Nanobody binding to a DUF222 domain-containing protein from Pseudonocardia

The nanobody covered a surface of the Pseudonocardia DUF222 domain-containing protein where a loop near the N-terminus lay beside helices. Its CDR2 loop rested on a mostly nonpolar patch, CDR3 reached a more polar area with acidic side chains, and CDR1 met the end of a helix. All structures were computed, and each reported shift in binding reflects a prediction of that variant's interface rather than a measurement.

Target sequence: MSPSTNQPLLTPRHLAMLRAVAAGRGEALCGCEPDLLIDGRFCDHLATHELFHAGLIITAEPGPIGRRVAADITDIGRQALTVA

Starting nanobody, numbered sequentially rather than by an antibody scheme: QVQLQESGGGLVQAGGSLRLSCAASGRTSSINTMGWFRKAPGKEREFVAAIALLFGLTYYADSVKGRFAFSRDNAKNTVYLQMNSLKPEDTAVYYCVARVNPKNIKMTEEEVDYWGQGTQVTVSS

The predicted pose of the binder on its target:
Amino acid sequence: MSPSTNQPLLTPRHLAMLRAVAAGRGEALCGCEPDLLIDGRFCDHLATHELFHAGLIITAEPGPIGRRVAADITDIGRQALTVA
Amino acid sequence: QVQLQESGGGLVQAGGSLRLSCAASGRTSSINTMGWFRKAPGKEREFVAAIALLFGLTYYADSVKGRFAFSRDNAKNTVYLQMNSLKPEDTAVYYCVARVNPKNIKMTEEEVDYWGQGTQVTVSS
Repeated sequence: MSPSTNQPLLTPRHLAMLRAVAAGRGEALCGCEPDLLIDGRFCDHLATHELFHAGLIITAEPGPIGRRVAADITDIGRQALTVA
Repeated sequence: QVQLQESGGGLVQAGGSLRLSCAASGRTSSINTMGWFRKAPGKEREFVAAIALLFGLTYYADSVKGRFAFSRDNAKNTVYLQMNSLKPEDTAVYYCVARVNPKNIKMTEEEVDYWGQGTQVTVSS
């Protein structure tokens, strides 16, 4: 099986990031592709993009490029934690 | 830029089953979530079910858990809602929906970027 045919999977990194956001430890740096910070430190960019794009996490409010706002977990994101 | 076409609605007796389908066309690569809402007479539109397309994660309203199930064909641009053990309370117009940019914790009407035309499901006693 080649990488070009794989669907992305929720990895331990994704799940750790989701758990941290659910615990209120997440902030997003606003922009076209938001970055995620957990306890003030940037997370892996690809994993962050996948979580936002899949709708598992969101920014708590809109903001201009460069503003830090809270990150929230969505209902679908919480579901991912219960089935993992 | 995204078109959603529902089919599969109809009349069925209580306890019966129906399968709804929704085909997405147009700029479908931007869609992050597909799902279903329903509108019963005298009630607000309510969320029924959704699938996060990237990871294939499904989520159901409490009122339909265990009775309704998502599936999709290999094309991934078509989703199905298998509705089993139907009750008269399930009578509604069912709308396929698509979301591009999530903005809220919950999948609400305000989150929907594209609506289908609706397909009537009627469950008789």

Step 1 combined T33→N and F55→L in the binder. T33, in CDR1, grazed target A54 and I76, while F55, in CDR2, lay against target P8, L9, L10, E50, A54 and L56. When both were introduced, the prediction was looser binding. The variant could not be placed reliably on the target. Leucine may have underfilled the ring's space, but either change could have been responsible.

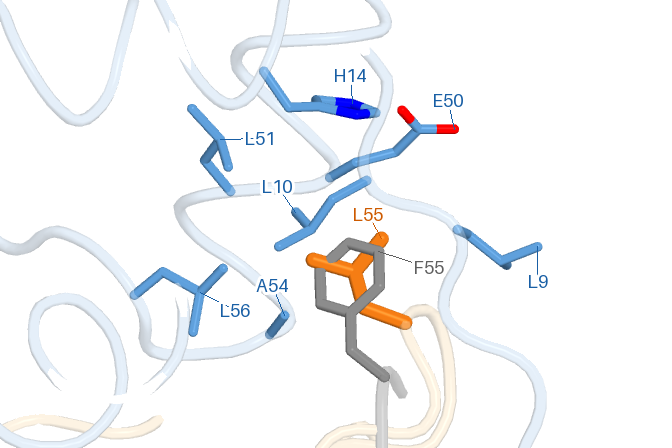
F55→L near target L9, L10, E50 and L56, with the old side chain gray, the new one orange and target residues blue. Throughout, dashed lines are the polar contacts of just the one model drawn; the description keeps to bonds found in a majority of the models.

Step 2 paired F55→Y, on that same nonpolar patch, with K106→R in CDR3, where the lysine formed a salt bridge with target D75. In terms of predicted binding, the pair was a setback from the running best, and its placement was uncertain. Arginine kept the charge, so burying tyrosine's hydroxyl was a plausible cost, although the changes were not separated.

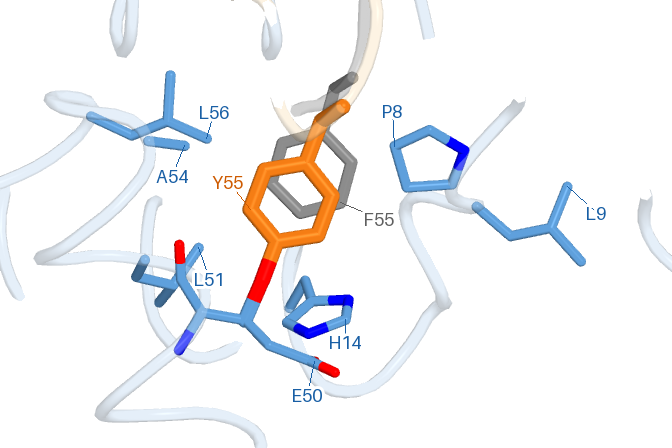
F55→Y among target P8, L9, H14, E50 and L56.

Step 3 made I105→M in CDR3. The isoleucine touched target D72 and T74, and its backbone hydrogen-bonded to that of target D75. The predicted call was reduced binding, with no dependable contacts to inspect. Flexible methionine may have supported the backbone pairing less well than isoleucine, whose branch at the beta carbon restricts motion.

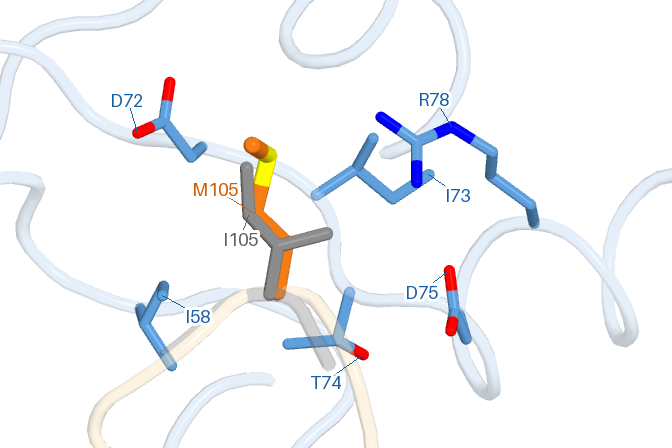
I105→M beside target D72, T74 and D75.

Step 4 made L57→V in CDR2, where leucine contacted target L10, L56 and A80. The mutant's predicted binding was enhanced, and it became the running best. Valine rested on target I76, Q79 and A80, and binder Y59 gained contact with target Q79. A beta-branched side chain probably fitted more comfortably along this helix.

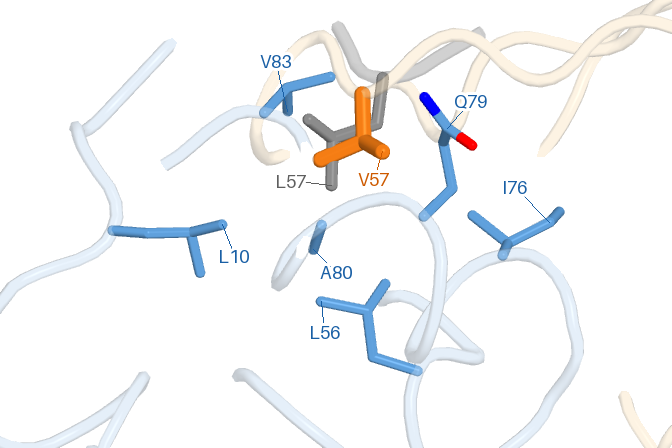
L57→V with target L10, L56, I76, Q79 and A80.

Step 5 made K103→M in CDR3, replacing a lysine that only brushed target I58. Under this change, predicted affinity went down sharply, and no clear binding geometry emerged. So light a contact did not explain the loss.

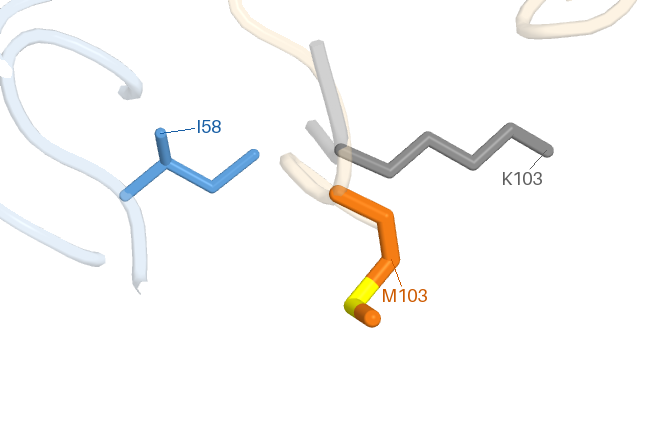
K103→M beside target I58.

Step 6 combined N32→S in CDR1 with A52→G in CDR2. N32 by then only grazed target H53 and A54, and A52 lightly touched target A54, L56 and I76. With both in place, the binder was predicted to underperform the running best. S32 retained a faint contact with target H53, and G52 had no consistent partner. Lost surface or a floppier CDR2 may have contributed.

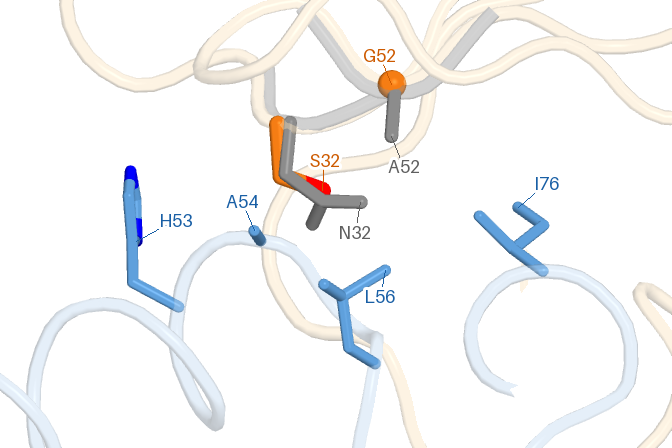
N32→S and A52→G near target H53, A54, L56 and I76.

Step 7 made I105→L at the binder residue that touched target D72 and T74 and bonded to D75. Introducing leucine gave much looser predicted binding and left the complex unresolved. The two side chains are isomers, which suggested that branching near the backbone mattered more than nonpolar bulk.

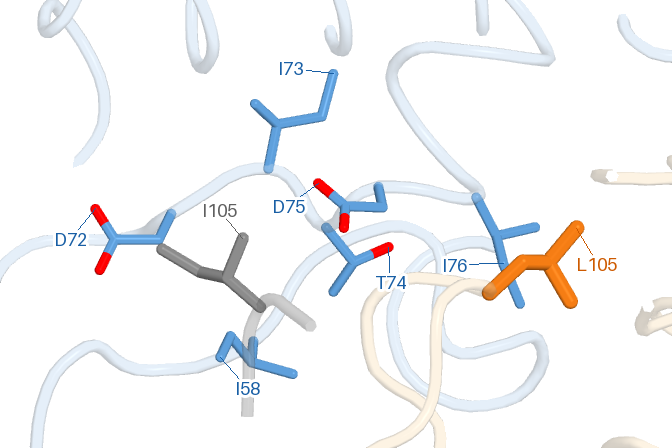
I105→L, overlaid on the earlier design's pose, near target D72, T74 and D75.

Step 8 made A52→L, enlarging the binder side chain that skimmed target A54, L56 and I76. For predicted binding, this was a long way backward from the running best. No trustworthy arrangement was found, perhaps because leucine crowded a space suited to a methyl group.

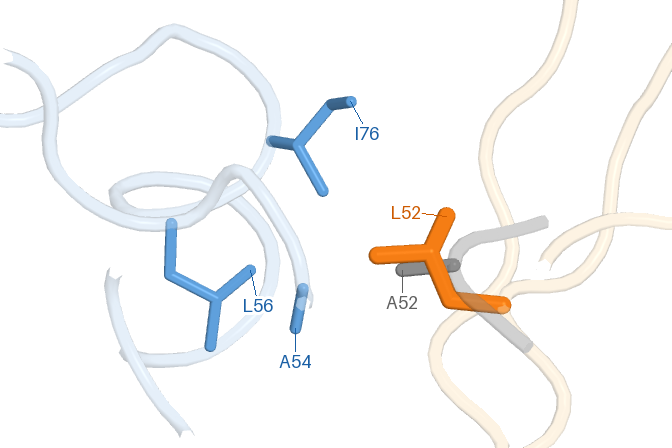
A52→L near target A54, L56 and I76.

Step 9 made K103→G, removing the binder side chain that brushed target I58. The prediction was greatly reduced binding, without a settled position on the target. Since methionine had also fared badly, lysine may have helped maintain this version of CDR3, although its contacts did not show how.

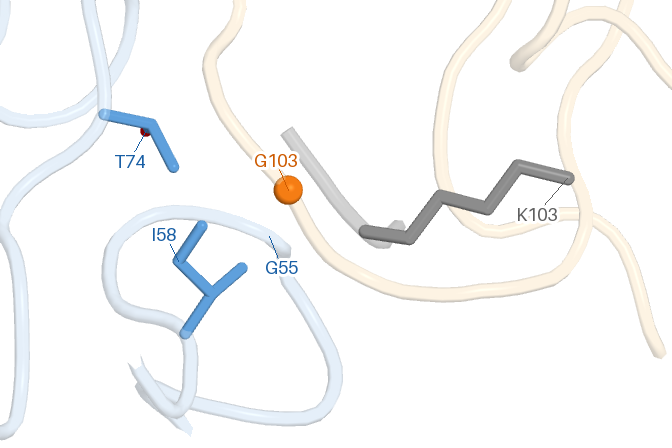
K103→G, overlaid on the earlier design's pose, near target G55, I58 and T74.

Step 10 made V57→I, where the binder's valine met target I76, Q79 and A80. The mutant's computed binding was roughly preserved, and valine stayed. Isoleucine reached the same residues, so its extra carbon apparently added little.

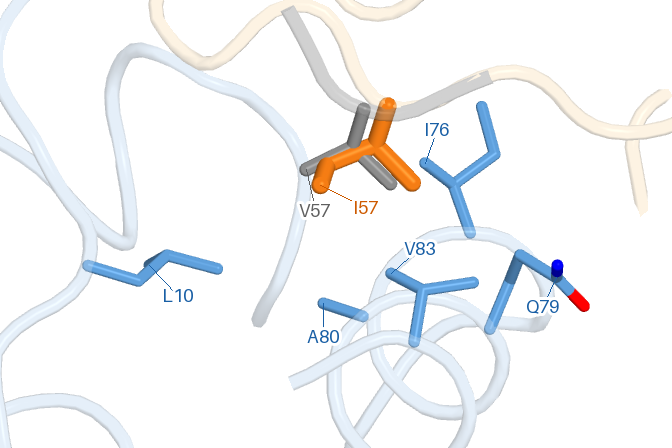
V57→I beside target I76, Q79 and A80.

Step 11 made T33→V, exchanging a hydroxyl for a methyl where the binder grazed target A54 and I76. Under this change, expected affinity fell steeply, and the new contacts could not be assigned. The hydroxyl may have supported the nanobody's own loop structure, as its target contacts offered little explanation.

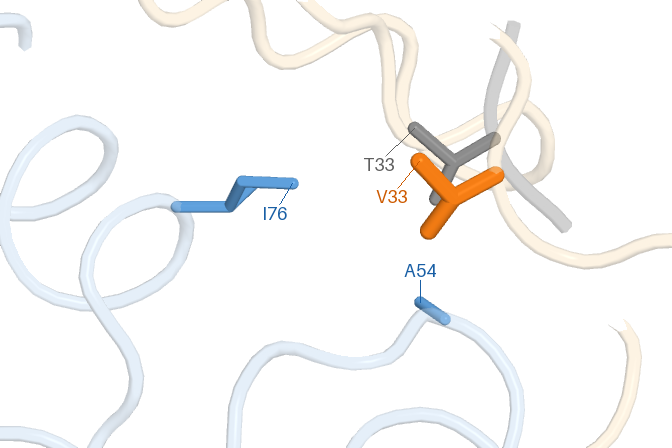
T33→V near target A54 and I76.

Step 12 made L54→F in CDR2, where leucine lay against target P8, E50 and A54. With phenylalanine in place, the binder was predicted to outbind the running best, and the change was kept alongside V57. The ring held those contacts and added target H53, and the nanobody shifted. Binder A52 settled against target I76, T58 formed a backbone hydrogen bond to target Q79, and N104 met target D75. Binder Y59 lost target D75 and I76, and I105 lost target D72. Both the broader ring and the new seating probably contributed.

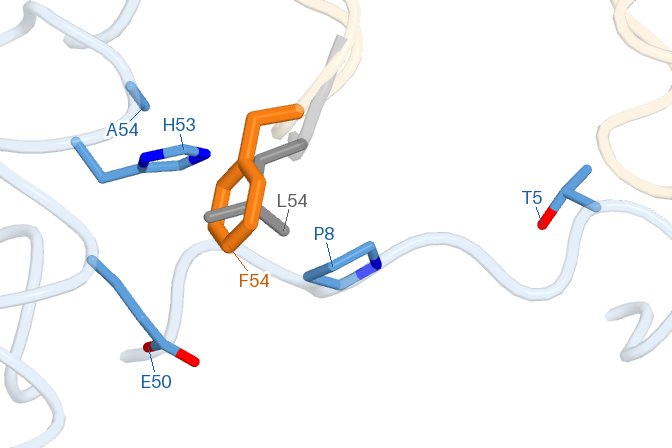
L54→F among target P8, E50, H53 and A54.

Step 13 repeated V57→I in the shifted binder, where valine still touched target I76, Q79 and A80. When isoleucine was introduced, predicted binding held about steady, so valine remained. Isoleucine traded target I76 for L56, apparently an even exchange.

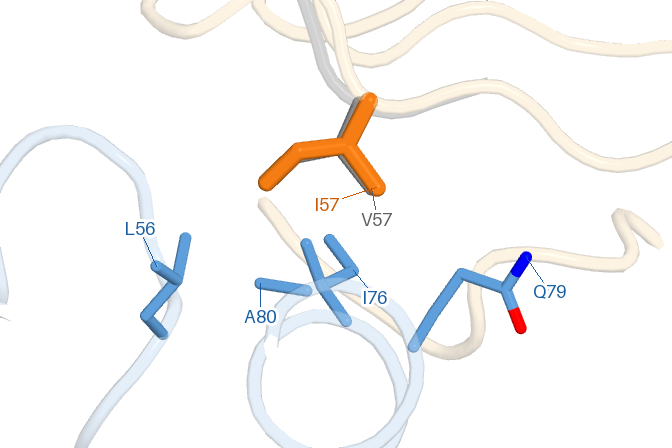
V57→I with target L56, I76, Q79 and A80.

Step 14 made Y59→F, removing the hydroxyl from a CDR2 ring that rested on target Q79. In terms of modelled binding, this fell behind the running best. F59 touched target D75 and Q79, binder K106 met target D75, and binder N32 hydrogen-bonded to the backbone of target H53. However, binder N104 lost target D75, and I105 lost both its backbone bond to D75 and its contact with target I76. Those CDR3 losses seemed to outweigh the gains.

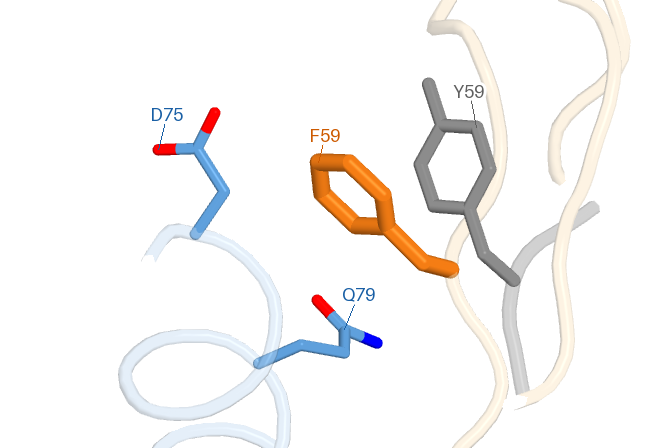
Y59→F beside target D75 and Q79.

Step 15 combined P102→S and K103→M in CDR3. The proline sat against target G55, and the lysine now grazed target I76. The predicted call was enhanced binding, and both changes were carried forward. S102 only skimmed target G55 and I76, but M103 lay against target I58 and T74 and formed backbone-to-backbone hydrogen bonds with D75 and I76. Binder V57 lost target I76. Removing proline may have freed the loop to seat the methionine that had fared badly in step 5. F54 had also arrived since then, so serine's contribution was not isolated.

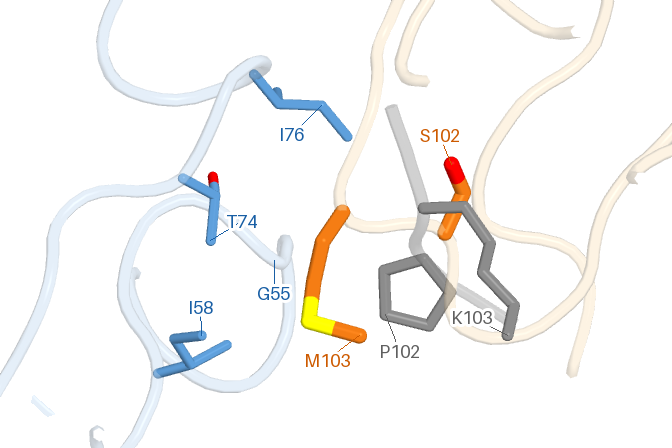
P102→S and K103→M near target G55, I58, T74 and I76.

Step 16 made I105→Y, where the binder's isoleucine now touched target Q79 and kept a backbone hydrogen bond to D75. The mutant's predicted binding was greatly diminished, and its orientation was uncertain. Tyrosine was bulkier and, like methionine and leucine, lacked the beta branch this position seemed to need.

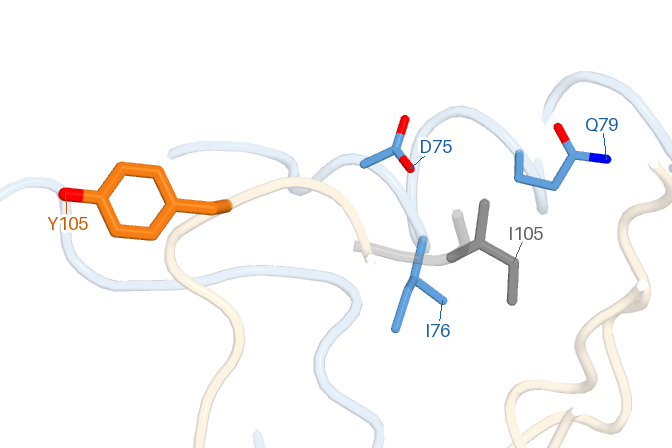
I105→Y near target D75, I76 and Q79.

Step 17 made F55→H in the binder, whose phenyl ring contacted target P8, L9, L10, H14, E50, A54 and L56. Under this change, computed affinity dropped a long way, leaving no reliable picture of the interface. Histidine's smaller, polar ring was probably costly to bury in such an oily pocket.

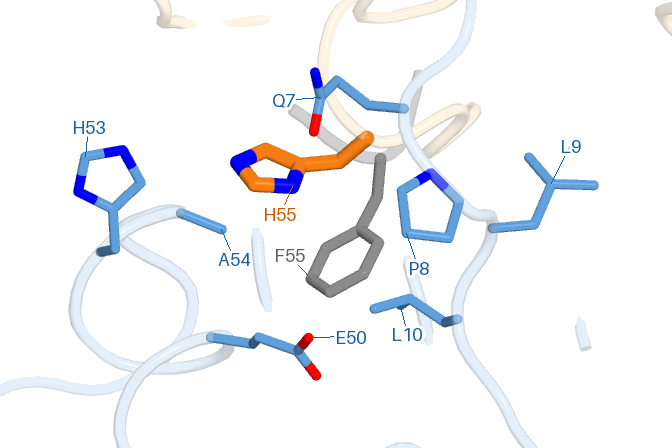
F55→H among target P8, L9, L10, E50 and A54.

The best design overall came from step 15. It carried L54→F, L57→V, P102→S and K103→M, and was predicted to bind far better than the start, with a confidently modelled interface.

Final nanobody: QVQLQESGGGLVQAGGSLRLSCAASGRTSSINTMGWFRKAPGKEREFVAAIALFFGVTYYADSVKGRFAFSRDNAKNTVYLQMNSLKPEDTAVYYCVARVNSMNIKMTEEEVDYWGQGTQVTVSS

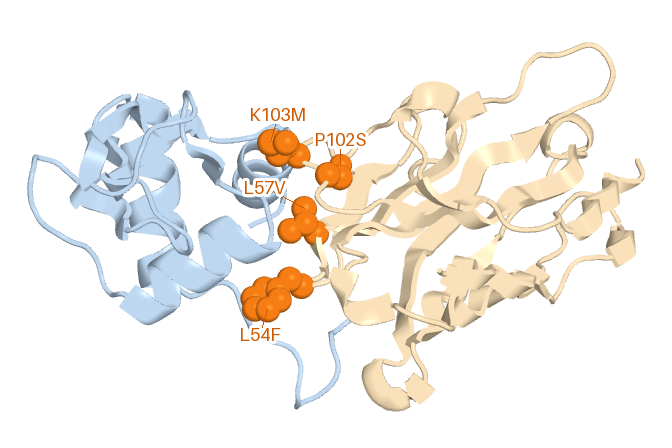
The final complex, with the target pale blue, the binder pale orange and side chains that differ from the start as orange spheres.

The predictions favored a binder with phenylalanines at 54 and 55, the first reaching target H53 and the second filling the pocket around target L9, L10 and L56. Along the target helix bearing I76, Q79 and A80, they favored a small alanine at binder position 52, valine or isoleucine at 57, a backbone hydrogen bond from 58 and tyrosine at 59. In CDR3, they favored backbone bonds to target D75 and I76, with isoleucine at 105 and with methionine at 103 in the company of S102 and F54. They argued against polar rings at 55, bulk at 52, replacing I105, or removing the hydroxyl of T33 or Y59. Even lightly touching binder positions, such as 33, 52 and 103, could carry a large predicted cost when changed alone.